The target was biotin--[biotin carboxyl-carrier protein] ligase from Actinomycetes.

Target sequence: MPPGIQEAAAWAALRQTAVAPQGPWARLDVVDRTGSTNADLAAAAADGAPDRTVLVAHHQDAGRGRRERTWESAPSEGLTFSVLLRPAEVPLQQWGWAPLIAGLALVVAMEDYRPAAGDAAVTAALKWPNDLLLGPAQRKGAGILSEVVDGGDGGHALVVGIGINVATPEAELPEGGTSLLAQSVRRSRPDVLGDVLATLASLDADWRAARGDAARAGLLAGYRRRCATLGSTVRVALPGDRQLDGVAEDIDDDGRLVVRGTDGALTTVSAGDVVHVRTVES

Starting minibinder: MELIDEYESKSGLIARVYKEDGEEYVKLYDPDGKLISQSEAFFTIDGDNLRLDYFPLIFYFRRRR

A model of the two together, with the target as the first chain:
């Protein structure tokens, strides 16, 4: 049986349940190939695409990452998508929460997933700010990239790109990566997307209802509970080729990482790449 | 502190690049000229384009002429 026909029906079924009036999303488009789903939605936002537009690509060959990194996924193995948000209720200064909320949605959607062999539920956790970790070895299973773009109305819009390693075989993963399949979780890309979109829409609604106050919305507490970075010894790459070593002590109300350095001083990190250090010889 | 260059996003945000003591940093302003942020950030300049990675959002700007 051609799996492409069966999968196309699954995507159509997802669209019927996820998109208004049955679901909370305005649009869900699936394309075969594109350079970047974020770039496509940025262009669509400038052209007036509605709030809560979703774009899925089966293949992305110019995927973006933070700090000149790239993201690629093979057709039918990974789940690559972006969402367009127009959170008019939320001040721009609070939009930094969007990628953290997206990460929280990933963990919440997946934390009850179970391997086919009857093992315990897969371990899902967050690496601050934008990584999903899977399994006991806490390897990267997904990445998130958020961009502030032209809204086409004189204002701003938000594009949140998400790449999830769903069926990516272990041999195709970069060092330190994993997939749901590598964790023995067998879920289709449409089913994973459906779970993530339902969760994300709910958290986004709570965020907007709180006018961006993530602490009041319960999002900060939810993130803290699921953040593997907290309590870890970390090395943070900072701008200007600088480095901060210490213990990740907290996430503040604005979603920034608070690190206690080796000298005991607390530093709030607004931008940085985090490496979790299993052992630091002091 | 010395203003080196100025960039504008398509939605009217302004990024100003400053230099002080050999270090470059960016201040981000809204369309009305109000300072939004002066935190350190990763940024890359390629010709007339500036990409700003400011907690945890990416912004894109083009040099003002």

All structures described here, and all gains, losses and ties in binding, were computed rather than measured.

With P56D+F59V+Y60L, predicted association with the target deteriorated sharply. Binder loop residue P56 had rested against target G96, P99 and P129. Aspartate left this nonpolar patch for a salt bridge to target R66 and hydrogen bonds to N130 and S146. On the adjoining binder strand, V59 still met target V148, but L60 lost the tyrosine's hydrogen bond and packing with target E147. The new polar contacts apparently could not offset these losses.

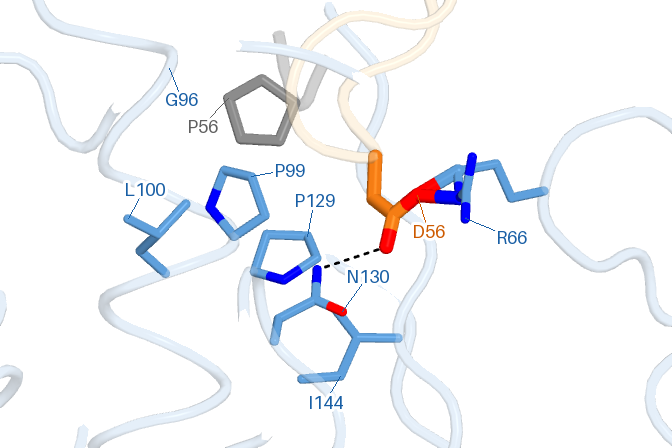
P56D near target R66, P99, P129 and N130, with the old side chain gray, the new one orange and target residues blue. These views use one predicted model apiece and draw its polar contacts as dashes; the text counts only contacts that most of the models share.

Grafting E40V+A41I+Y60L onto the incumbent, still the starting binder, greatly loosened its predicted grip. No reliable bound arrangement emerged, so the new contacts were unknown. Valine could not reproduce the salt bridge from binder loop residue E40 to target R242, nor leucine the hydrogen bond from binder Y60 to target E147.

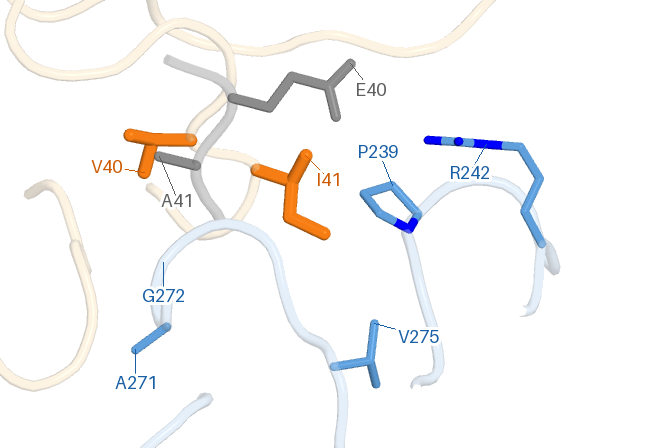
A41I and E40V near target P239, R242 and A271.

Relative to the incumbent, A41R+R51E lowered predicted affinity steeply. Binder R41 gained packing against target P239, but the neighboring salt bridge to target R242 disappeared. The charge reversal at binder strand position 51 also removed a hydrogen bond to the backbone of target G65.

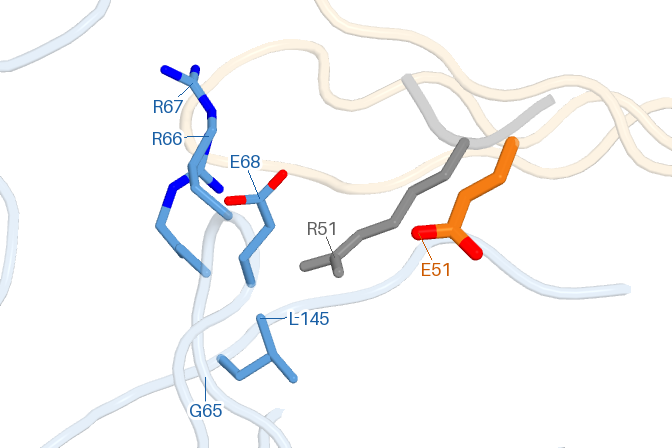
R51E near target G65, R66 and R67.

D53E+P56H strengthened predicted binding, and this design became the incumbent. The longer acid at binder strand position 53 retained the salt bridge to target R66. Binder H56 kept target P99 and P129, reached L100 and W128, and hydrogen-bonded to the G255 backbone, while binder F55 withdrew from W128, G255 and R256. A ring able both to pack and to hydrogen-bond plausibly suited this pocket, although neither change was tested alone.

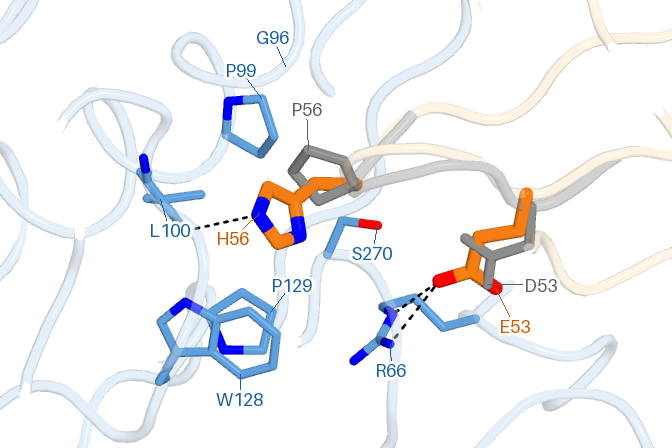
P56H and D53E with target R66, L100, W128, P129 and G255.

With F55L+L57Y, modelled association fell far below the incumbent's. In the binder loop, L55 kept target G96 and exchanged D254 for S270. Binder strand residue L57 had lain against target W95, G96 and V148; tyrosine added P99, S146, E147, L158 and a hydrogen bond to the W95 backbone. Binder I58, however, lost target E147, and binder K10 lost target D150. The larger ring may have shifted the binder despite its wider reach.

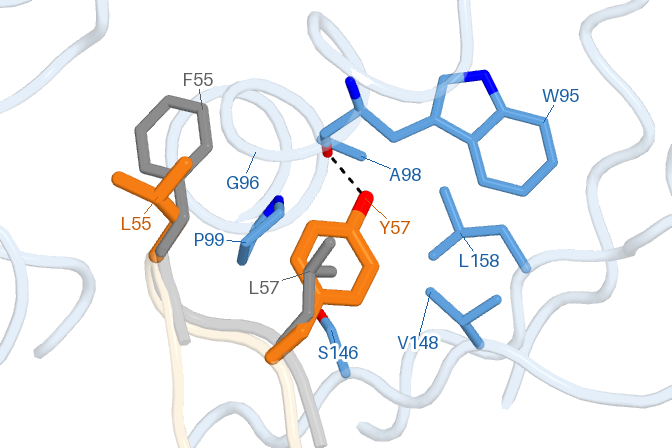
L57Y and F55L near target W95, G96, V148 and L158.

Adding A41L+H56F to the incumbent loosened its computed grip. Binder position 41 still only grazed target P239. F56 occupied much the same target pocket as histidine, beside L100, W128 and P129, but could not hydrogen-bond to the G255 backbone, suggesting that a ring alone was insufficient.

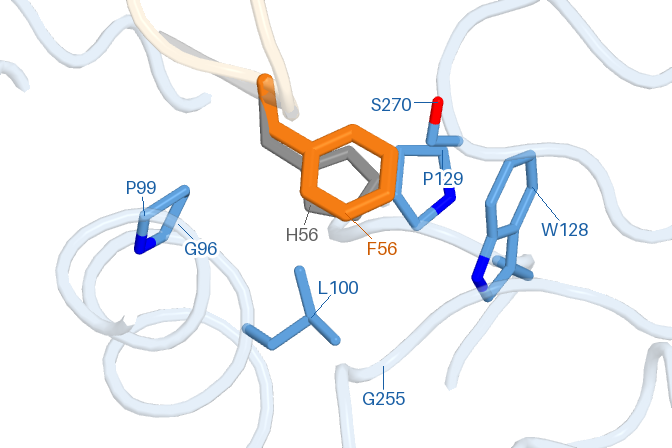
H56F among target L100, W128, P129 and G255.

Against the same baseline, A41T+F55N+F59Y raised predicted affinity, and all three changes entered the incumbent. Binder T41 remained marginal to target P239, and binder Y59 met target V148 as phenylalanine had. N55 replaced an aromatic ring against target G96 and D254 with a small amide that merely brushed the area, while binder L57 gained target P99. Less bulk may have let the loop settle, but the contacts did not single out a cause.

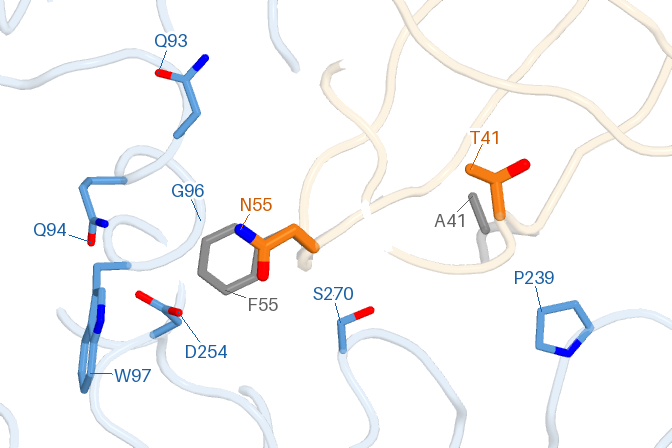
F55N and A41T near target G96, P239, D254 and S270.

T41R+E53D+L57F weakened predicted binding severely, leaving no dependable model of the complex. In the incumbent, binder T41 was peripheral and E53 no longer held a steady contact, whereas L57 nestled among target W95, G96, P99, S146 and V148. As with the earlier tyrosine, an aromatic ring at 57 may have been too bulky, though the companion changes could also have contributed.

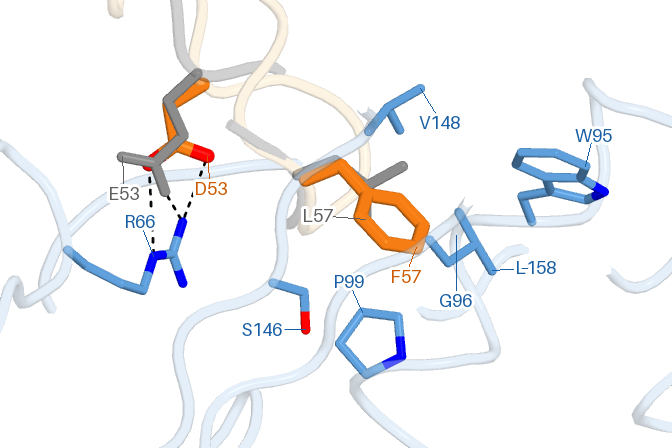
L57F and E53D near target R66, W95, P99 and V148.

With R51K+Y54R+N55Y, predicted association worsened greatly. On the binder strand, K51 traded a glancing contact with target L145 for one with R67, and R54 lost the tyrosine's light touch on target S270. Binder Y55 leaned on target R256 and S270, while binder S39 lost its hydrogen bond to S270 and H56 lost target G96. Restoring bulk at 55 may have disturbed these neighbors.

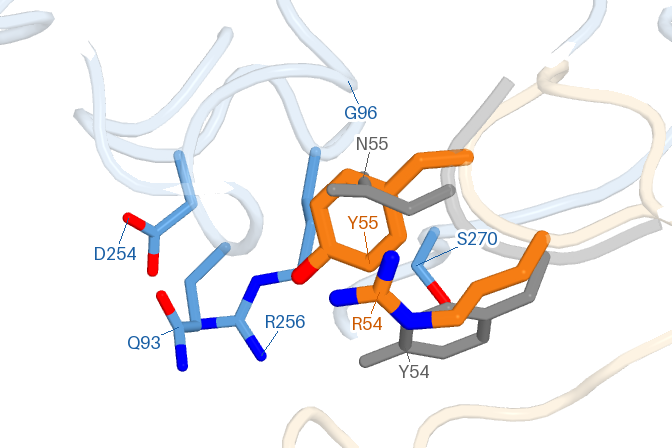
N55Y and Y54R near target G96, R256 and S270.

Placing L13K+Y54V+Y59H on the incumbent substantially loosened its modelled grip. Binder strand residue L13 had lain against target H156, which lysine only skimmed. Binder V54 made no lasting contact, H59 kept target V148, and H56 again lost target G96. Giving up hydrophobic packing at 13 was one possible cost.

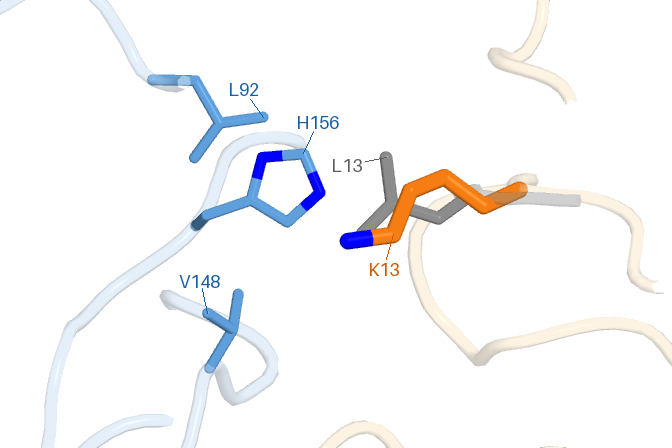
L13K near target L92, V148 and H156.

Compared with the incumbent, E40A+H56Q lowered computed affinity. Alanine at binder position 40 surrendered both target P239 and the R242 salt bridge. Binder Q56 touched target P99, L100 and P129 but lost G96, W128 and the G255 hydrogen bond. A flexible amide appeared not to replace the histidine ring, although the missing acid confounded the comparison.

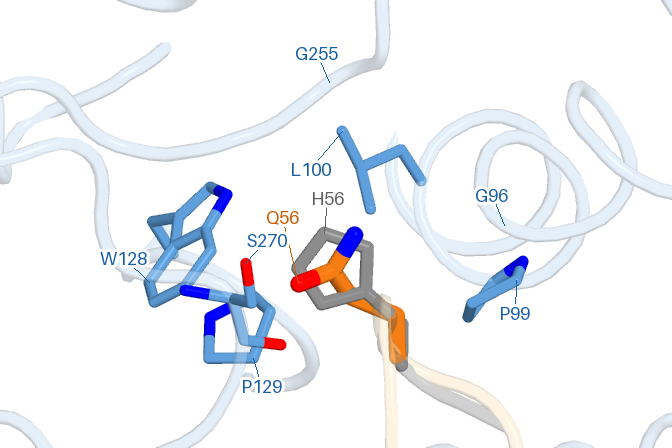
H56Q among target P99, L100, W128 and G255.

E40D+I58V left predicted binding about unchanged, and the incumbent stayed. Binder D40 preserved the contacts with target P239 and R242. Binder V58 lost packing with target E147 but kept L145 and the backbone hydrogen bonds to S146 and V148. The charge at 40 and the strand pairing at 58 seemed to matter more than side-chain length.

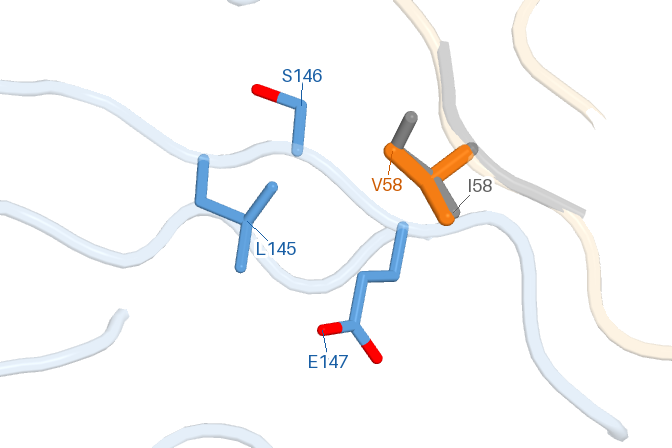
I58V beside target L145, S146 and E147.

With K10R+R51Q, predicted association seemed to hold, and neither change was retained. Arginine at binder loop position 10 met target D150 as lysine had, keeping a positive charge beside the acid. Binder Q51 gave up only a faint contact with target L145.

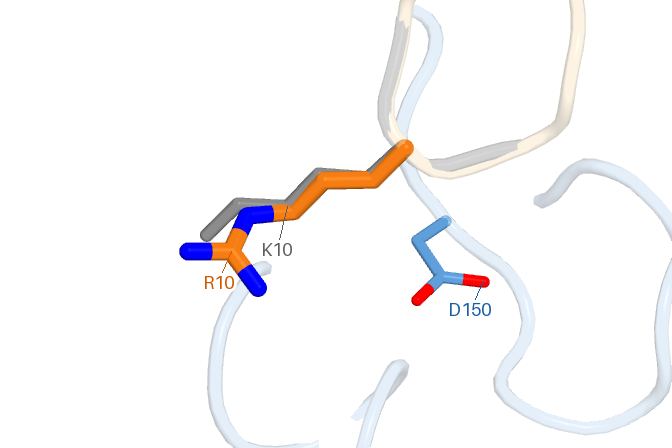
K10R beside target D150.

Grafting E40K+F42V+Y54F onto the incumbent drastically loosened its predicted grip. Binder K40 put a positive charge beside target R242, presumably turning attraction into repulsion. Binder strand residue F42 had covered target L238, P239, A271 and G272, a surface that valine scarcely reached. Binder F54 made no steady contact, and the hydrogen bond from binder S39 to target S270 vanished.

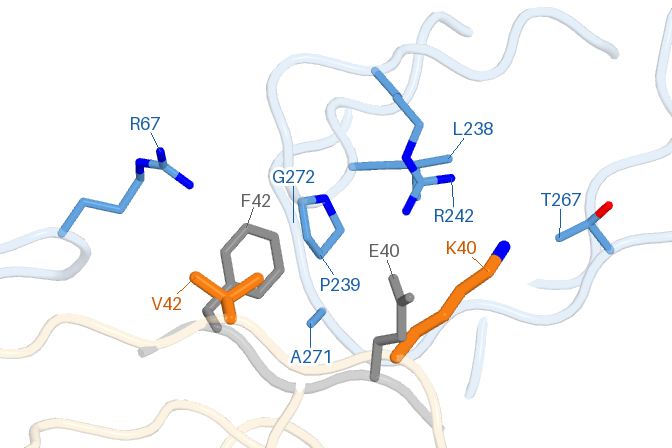
F42V and E40K near target L238, P239, R242 and A271.

From the incumbent's baseline, L13G+E53F lowered predicted affinity greatly. Glycine removed the binder's packing at 13 against target H156 and may have destabilized its strand. Binder F53 found target A271, where glutamate had had no steady partner, but this apparently did not compensate.

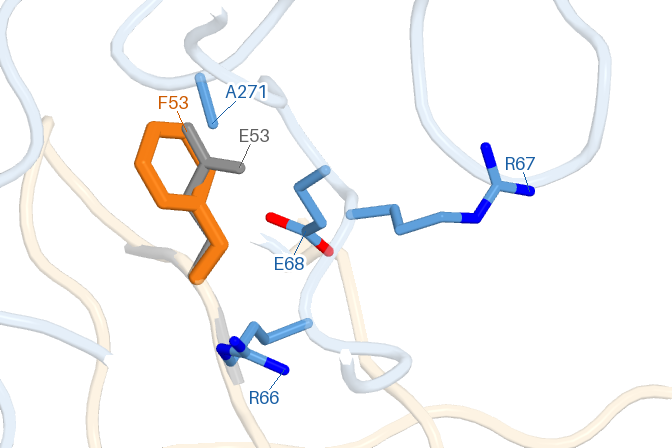
E53F near target R66, R67 and A271.

The best design overall was therefore A41T+D53E+F55N+P56H+F59Y, predicted with a confident interface to bind far better than the starting binder.

Final sequence: MELIDEYESKSGLIARVYKEDGEEYVKLYDPDGKLISQSETFFTIDGDNLRLEYNHLIYYFRRRR

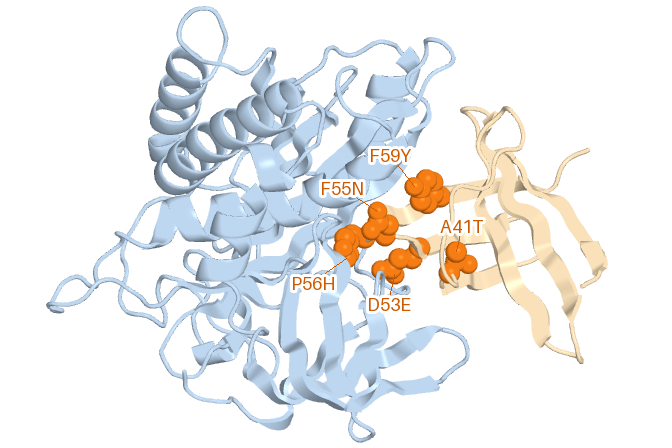
The final complex, with the target pale blue, the binder pale orange and side chains differing from the start as orange spheres.

For this target, the predictions favored a binder strand paired with target S146 and V148 through the backbone of position 58, where isoleucine or valine served. Around it, they favored histidine at binder 56 to pack by target L100, W128 and P129 and hydrogen-bond to G255, leucine at 57 against target W95 and V148, and tyrosines at 59 and 60 beside target V148 and E147. Asparagine at binder 55 accompanied a gain despite little contact.

On one flank, the preferred binder had an acid at 40 for target R242, phenylalanine at 42 over target L238 and P239, and serine at 39 for target S270. On the other, it had leucine at 13 and serine at 11 against target H156, and a basic residue at 10 beside target D150.

The predictions disfavored designs that removed or reversed the charge at binder 40, shrank 42, put a ring at 57, or replaced L13, Y54, H56 or Y60. Because changes always came in groups, each preference remained an inference.